Target, a carrier domain-containing protein from an Anaerolineae bacterium: MPASPLLSLDDFCRLIANELQLDLGAVRPEARFVEDLLVDSIRMVDLLLRLEEMQITFPIEAMWDVKTVEDAYRAYMQGASAGGQAPAEARAG

Starting nanobody (VHH): QVQLVESGGGLVQPGGSLRLSCVASGFTLSNYIVNWFRQAPGKEREFVAGVIVFIGRTYYADSVKGRFTVSRDDAKNTVYLQMNSLKPEDTGVYYCKRILFGSDDTLWGQGTQVTVSS

Modelled complex:
């Protein structure tokens, strides 16, 4: 029985797409929230608050450098790992 | 024309207090995150405290929790850092930084010197 409390990158992208009501195909790891996905800064704050309601929180030092979906995932992994365990290595294609 | 200007730094004894100001010109802070950083001689710039200006939500580094408070005055387009119970290790140049969350768009102030010494 695997111990996997962490979302995969693929599941994280799906979560982001759902919460922002965006097309899943557009929410790629390299996509920038503001410049590529056209999510304004106020919606970014709203997303942060919604994720916190889901018990998904981010380390202070990583949170403010988030630009892309992958950046957000790395910040998530830092907070969940509490010691810097590397992110999930595989994504569903 | 678009800038952040820090002020309020100075020389203070250990245990003393200072209040820093970060004033925005040429834009309105309301849609931004404003973070305070500091840099001691020979060290890397480090995060101190910040605020999501629109909602007033604040964040603090562990080393300053309980001693520093971030606040804002929307009418003056200004963010403050109230620093209490200052220690010699708080010495450094303090910068404010504007961040557009989710974007590469950032802006730094010029810095203000804080020296905590007997």
């Amino acid at each position: 029985m695997p111990a996997s409390p962490l979302l995969s990158l693929d599941d994280f992208c799906r979560l982001i797409a759902n919460e922002l009501q965006l097309d899943l195909g557009a929410v790629r790891p390299e996509a920038r929230f503001v410049e590529d996905l056209l999510v304004d800064s106020i919606r970014m704050v709203d997303l942060l608050l919604r994720l916190e309601e889901m018990q998904i929180t981010f380390p202070i030092e990583a949170m403010w450098d988030v630009k892309t979906v992958e950046d957000a995932y790395r910040a998530y992994m830092q907070g969940a790992s509490a010691g810097g365990q590397a992110p999930a290595e595989a994504r569903a294609g | 024309q678009v800038q952040l200007v820090e002020s309020g730094g100075g020389l203070v004894q250990p245990g003393g207090s200072l209040r820093l100001s970060c004033v925005a010109s040429g834009f309105t802070l309301s849609n931004y995150i404003v973070n305070w950083f500091r840099q001691a001689p020979g060290k890397e710039r480090e995060f101190v405290a910040g605020v999501i200006v629109f909602i007033g939500r604040t964040y603090y580094a562990d080393s300053v929790k309980g001693r520093f408070t971030v606040s804002r005055d929307d009418a003056k387009n200004t963010v403050y850092l109230q620093m209490n119970s200052l220690k010699p290790e708080d010495t450094g140049v303090y910068y404010c930084k504007r961040i557009l969350f989710g974007s590469d768009d950032t802006l730094w102030g010029q810095g203000t010197q804080v020296t905590v010494s007997s």

The site was a mostly helical face of the target, with a hydrophobic stretch formed by Met44, Val45, Leu48, Leu49, Ile60, Met63 and Trp64. The nanobody's CDR2 lay along the target's Val45, Leu49 and Glu52, CDR1 reached Ser41 and Trp64, and CDR3 ran past Val34, Glu35, Val66 and Lys67.

Residues are numbered sequentially along each chain, not by an antibody scheme. All structures and effects here were computed from models of the interface, and none was measured. Each mutant was made from, and compared with, the best design so far, called the template.

The first mutation was Tyr59 to Phe in CDR2, where the tyrosine lay against the target's Ile60, Met63 and Trp64. Predicted binding was essentially unchanged, so Tyr stayed. Phe kept only the Ile60 contact, with small rearrangements nearby, suggesting that the hydroxyl contributed little.

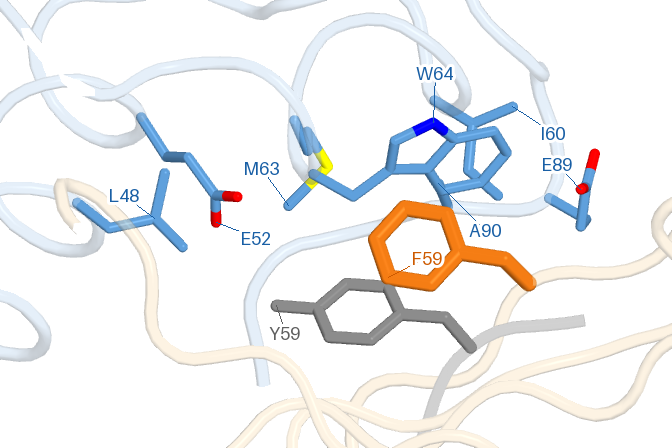
Tyr59 to Phe near target Ile60, Met63 and Trp64, with the old side chain gray, the new one orange and target residues blue. These views use one predicted model apiece and draw its polar contacts as dashes; a bond that most other predictions lack is treated as absent in the text.

Ser103 in CDR3, which touched the target's Val34 and hydrogen-bonded to Glu35, was changed to Gly. Computed binding held about level, and Ser was retained. Gly only grazed those residues, but the pose shifted and the nanobody's Phe37 and Leu100 reached target Trp64 and Val34, respectively, perhaps offsetting the losses.

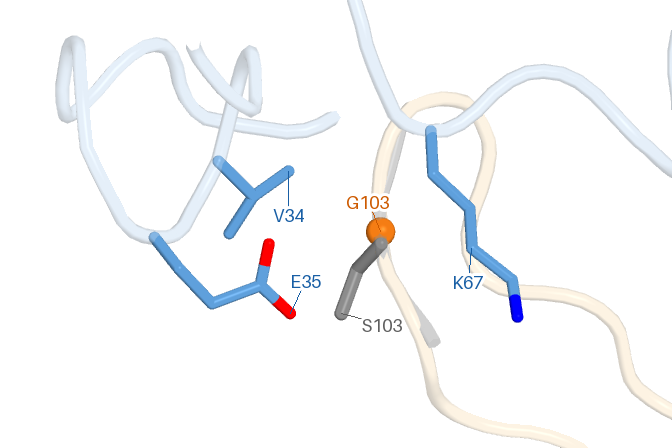
Ser103 to Gly, with target Val34, Glu35 and Lys67.

Ile33 to Pro altered a CDR1 residue resting on the target's Trp64. Predicted affinity fell, and the complex could not be modelled reliably. Proline has little reach and no backbone NH, so it may have both lost the contact and distorted the strand.

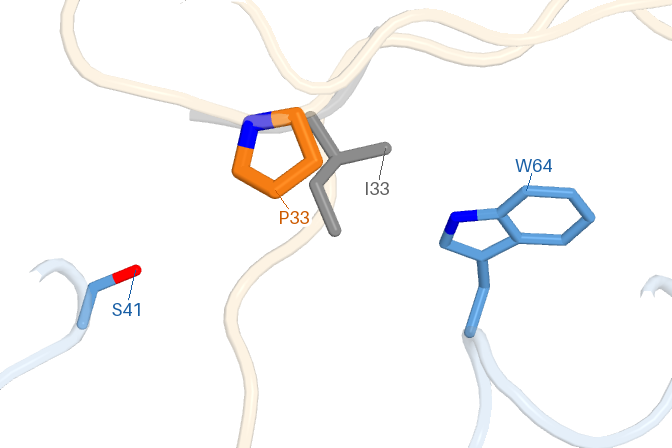
Ile33 to Pro, overlaid on the template's pose, with target Ser41 and Trp64.

Gly102 to Leu came next, at a CDR3 position whose backbone hydrogen-bonded to the backbone of target Val34 and Val66. This was predicted to impair binding. No trustworthy pose emerged, but such a close approach of main chains plausibly left no room for leucine.

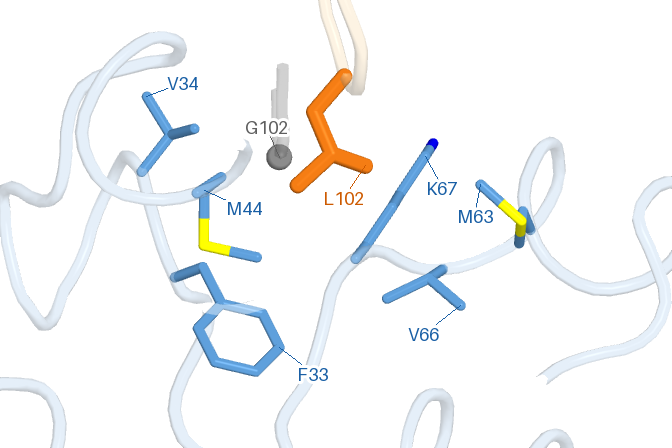
Gly102 to Leu among target Phe33, Val34, Met44 and Val66.

The nanobody's Leu100, in contact with target Ser41, was changed to Ser. Computed binding went down, and the placement became uncertain. The lost contact alone hardly explains this, though leucine's bulk may also have supported CDR3.

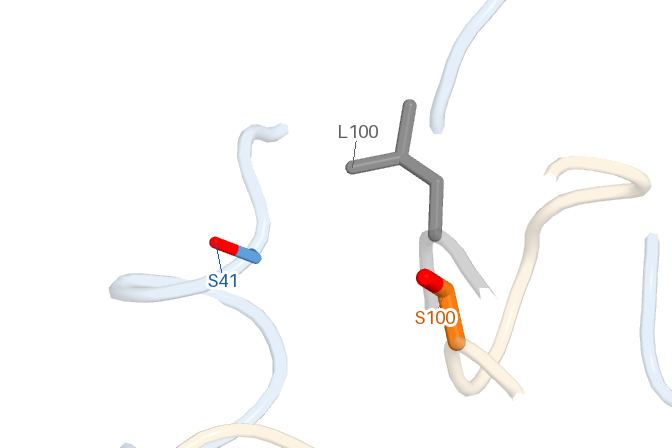
Leu100 to Ser beside target Ser41.

Ile99 to Phe changed another CDR3 residue, one that leaned on the target's Trp64. Predicted binding was reduced, with no dependable model of the complex. A rigid ring may not have fitted where the branched side chain met the indole.

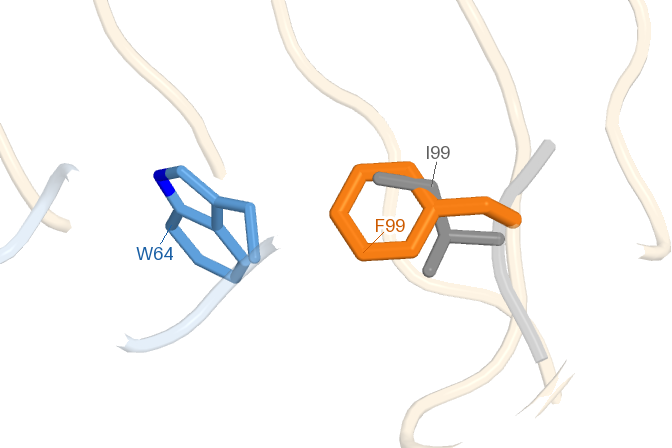
Ile99 to Phe beside target Trp64.

Ser103 to Glu replaced the nanobody's contact with target Val34 and its hydrogen bond to Glu35. The predicted affinity dropped and the pose was unresolved. Glu was probably too long, and it would also have put a negative charge beside the target's Glu35 and the nanobody's own Asp104.

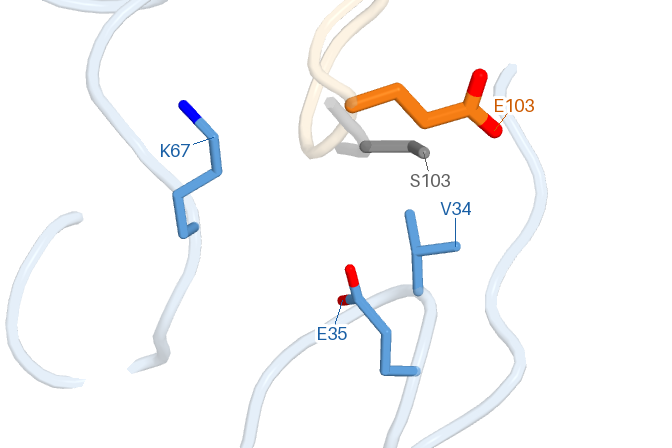
Ser103 to Glu, with target Val34, Glu35 and Lys67.

Ile33 to Trp returned to the CDR1 contact with target Trp64. Predicted affinity rose, and this mutant became the template. Trp33 reached the target's Leu48 and Met63 as well as Trp64, apparently covering hydrophobic surface beyond isoleucine's reach.

The pose also shifted. In CDR3, Leu100 met target Val34, Gly102 gained a backbone hydrogen bond to Phe33, and Asp104 formed a salt bridge with Arg32. Meanwhile the nanobody's Asn31 lost its backbone hydrogen bond to Ser41, Ile52 left Val45, and Ile55 left Leu49. The gain may therefore have owed something to the new seating as well as to the indole.

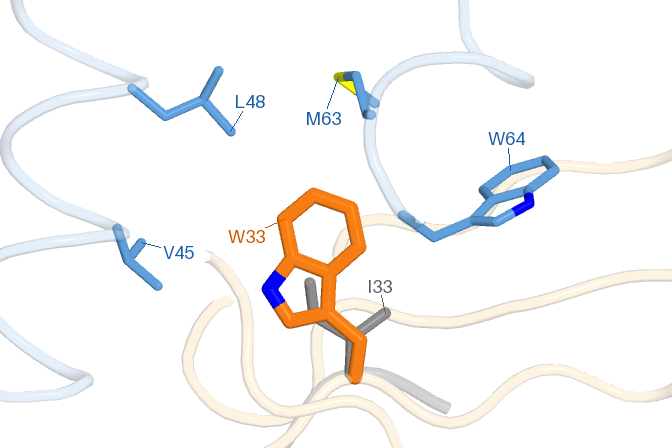
Ile33 to Trp, with target Val45, Leu48, Met63 and Trp64.

In the Trp33 template, Tyr59 rested on target Ile60, and it was now changed to Ile. Computed binding went down sharply, leaving no reliable pose. Since Phe had been tolerated earlier, the position seemed to need a flat aromatic ring and not just a hydrophobic group.

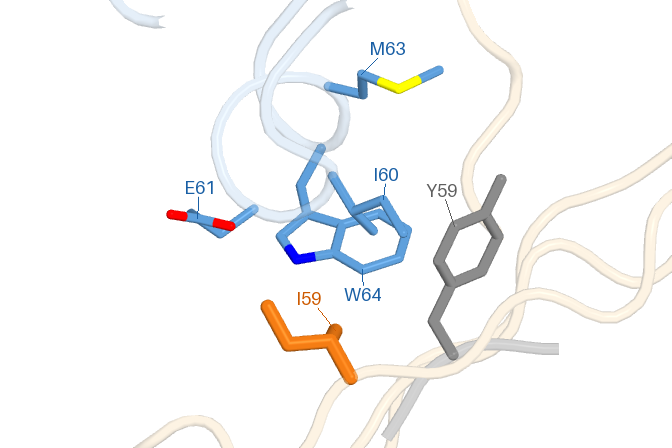
Tyr59 to Ile near target Ile60, Met63 and Trp64.

Ser103, still against the target's Val34 and Glu35, was next changed to Leu. Predicted binding was greatly reduced, and the model could not settle on a placement. Leucine carries no charge, so crowding looked a better common explanation than repulsion alone.

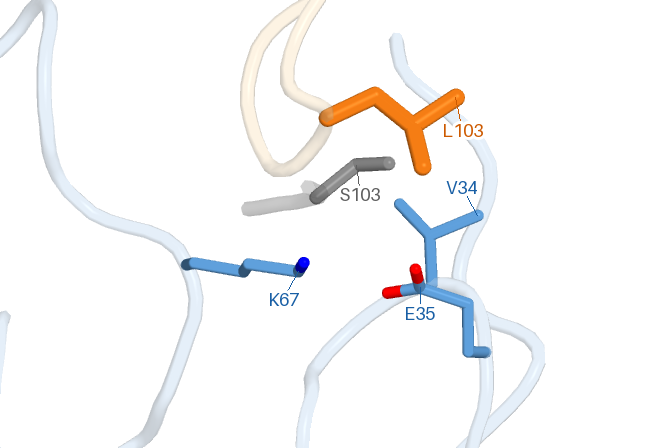
Ser103 to Leu, with target Val34, Glu35 and Lys67.

Tyr59 to Asn put a small amide in place of the ring touching target Ile60. It was predicted to impair binding severely, and gave no credible complex. A polar group was presumably no substitute for the ring against this nonpolar surface.

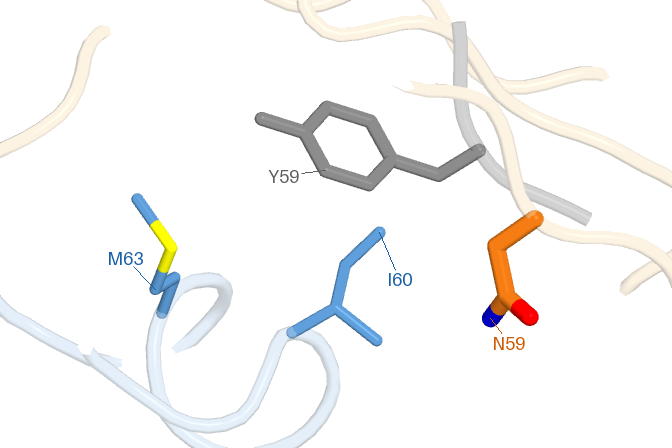
Tyr59 to Asn near target Ile60 and Met63.

Ser103 to Asn offered a different polar group where serine met target Val34 and hydrogen-bonded to Glu35. Predicted affinity fell steeply, again with an uncertain pose. Asn can donate hydrogen bonds and Gly cannot, yet only Gly had been tolerated, which pointed to size as the constraint.

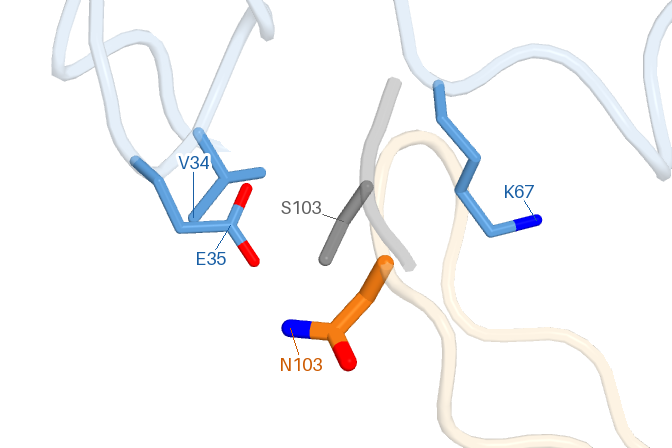
Ser103 to Asn, with target Val34, Glu35 and Lys67.

Phe101 to Trp changed the CDR3 ring that sat against the target's Met44, Met63 and Val66. Predicted binding was improved, and Trp101 joined Trp33 in the template. The indole kept Met44 and Val66, added Leu48 and Phe58, and hydrogen-bonded to the backbone of Met63. Framework residue Phe47 also came against target Ile60. The larger ring probably filled the pocket better while supplying a donor that Phe lacks.

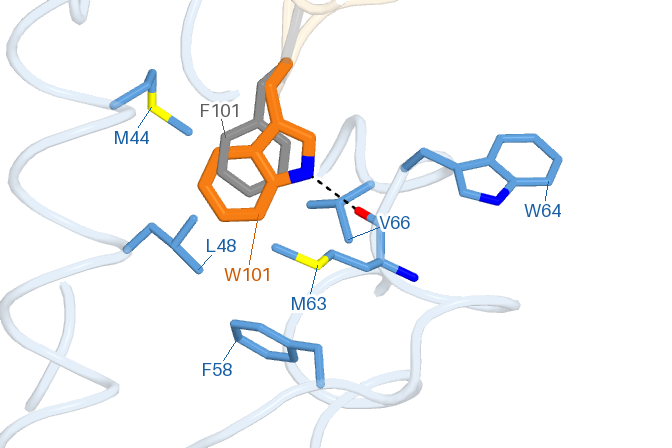
Phe101 to Trp among target Met44, Leu48, Phe58, Met63 and Val66.

In CDR2, Ile55 touched the target's Val45 and was changed to Thr. Computed binding went down. Thr only brushed Val45 and Leu49, and neighbouring Phe54 lost its contact with target Ile42. The shorter, more polar side chain seemed to loosen the loop's hold on this helix.

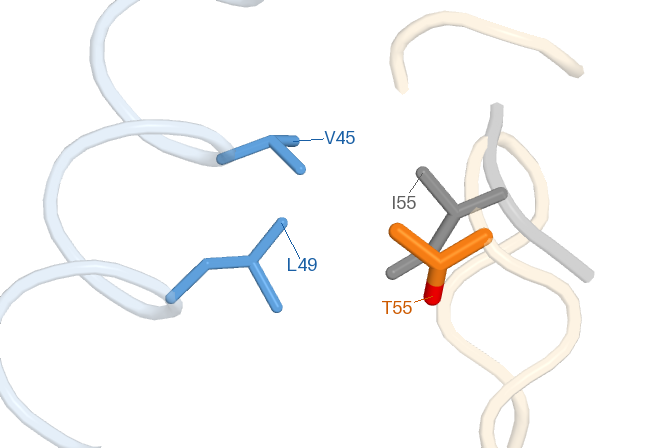
Ile55 to Thr, with target Val45 and Leu49.

Trp101 to Leu replaced the indole that contacted target Met44, Leu48, Phe58 and Val66 and bonded to the Met63 backbone. The predicted affinity fell a long way. Leu kept only Met44, and although the nanobody's Ile55 regained target Leu49, the pocket was probably left underfilled.

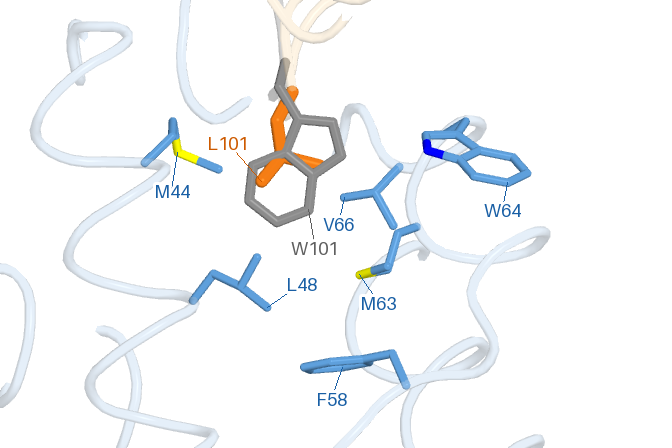
Trp101 to Leu among target Met44, Leu48, Phe58, Met63 and Val66.

Trp33, spanning the target's Leu48, Met63 and Trp64, was changed to Gln. Predicted binding was strongly reduced, with no convincing pose. Together with the Ile, Pro and Trp results, this suggested that the position rewarded a broad hydrophobic surface, which a flexible amide cannot supply.

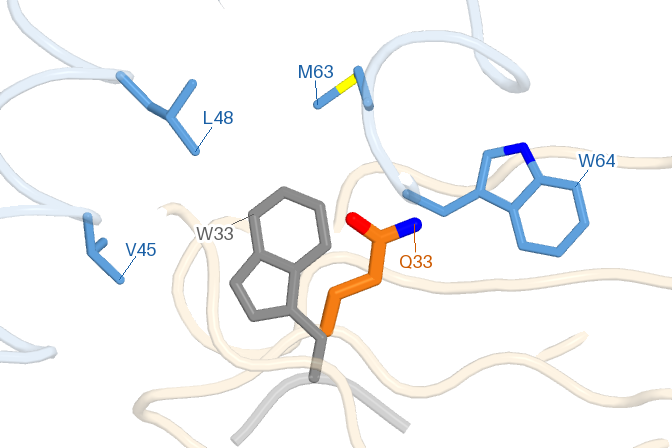
Trp33 to Gln, with target Val45, Leu48, Met63 and Trp64.

Trp101 to Tyr tried another aromatic in the pocket of target Met44, Leu48, Phe58, Met63 and Val66. Computed binding went down, though less than with Leu. Tyr kept the hydrogen bond to the Met63 backbone and touched Met44, Trp64 and Val66, but missed Leu48 and Phe58. The hydrogen bond alone apparently did not account for tryptophan's advantage.

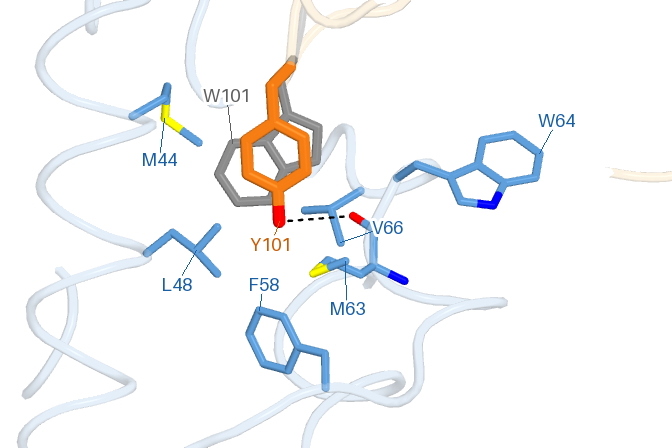
Trp101 to Tyr among target Met44, Leu48, Met63, Trp64 and Val66.

Phe54 to Met altered a CDR2 residue lying on the target's Ile42. This was predicted to improve binding, and Met54 was carried into the template. Met kept Ile42 and also reached Ser41 and Val45, probably because a flexible chain could follow the helix surface more closely than a rigid ring.

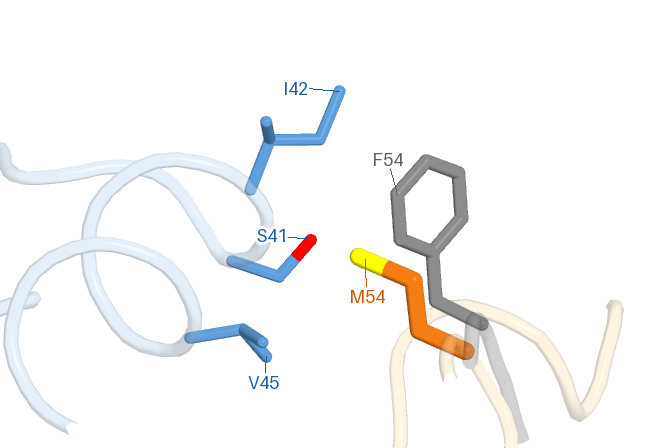
Phe54 to Met, with target Ser41, Ile42 and Val45.

Arg57 in CDR2, which formed a salt bridge with the target's Glu52, was changed to Met. Predicted affinity fell, so Arg stayed. Met made only glancing contact with target Leu49, Glu52 and Ala90, which seemed too little to replace the charge pair.

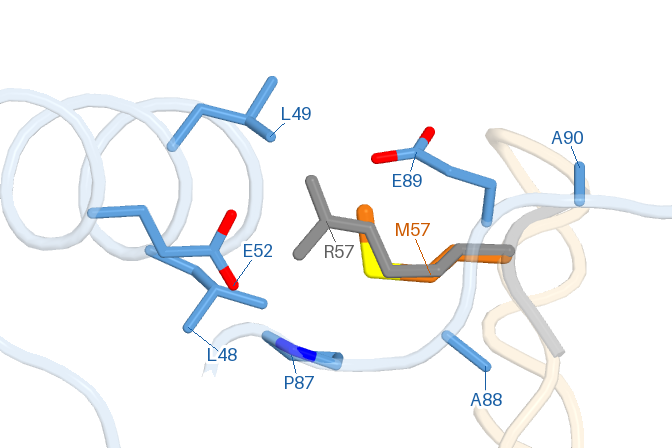
Arg57 to Met near target Leu49, Glu52 and Ala90.

The best design overall combined Ile33 to Trp, Phe54 to Met and Phe101 to Trp. Its predicted binding was greatly improved over the start, and its interface was modelled with confidence.

Final nanobody: QVQLVESGGGLVQPGGSLRLSCVASGFTLSNYWVNWFRQAPGKEREFVAGVIVMIGRTYYADSVKGRFTVSRDDAKNTVYLQMNSLKPEDTGVYYCKRILWGSDDTLWGQGTQVTVSS

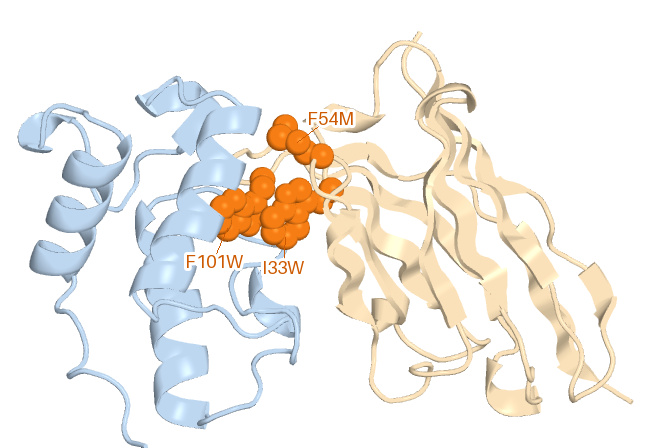
The final complex, with the target pale blue, the nanobody pale orange and the side chains that differ from the start shown as orange spheres.

For this target, the predictions favored large aromatics at the hydrophobic centre. Nanobody Trp33 covered target Leu48, Met63 and Trp64, while Trp101 filled the pocket lined by Met44, Leu48, Phe58 and Val66 and bonded to the Met63 backbone. In CDR2 they favored Tyr or Phe at 59 against target Ile60, Met54 and Ile55 along the Ile42 to Val45 stretch, and Arg57 opposite Glu52.

Around Trp101, they favored keeping Ile99 and Leu100, with Gly102 for backbone pairing and Ser or Gly at 103 beside target Val34 and Glu35. The changes to avoid, by these predictions, were added bulk at nanobody positions 99, 102 and 103, Pro or Gln at 33, smaller side chains at 101, small polar residues at 55 and 100, and loss of the ring at 59 or the charge at 57.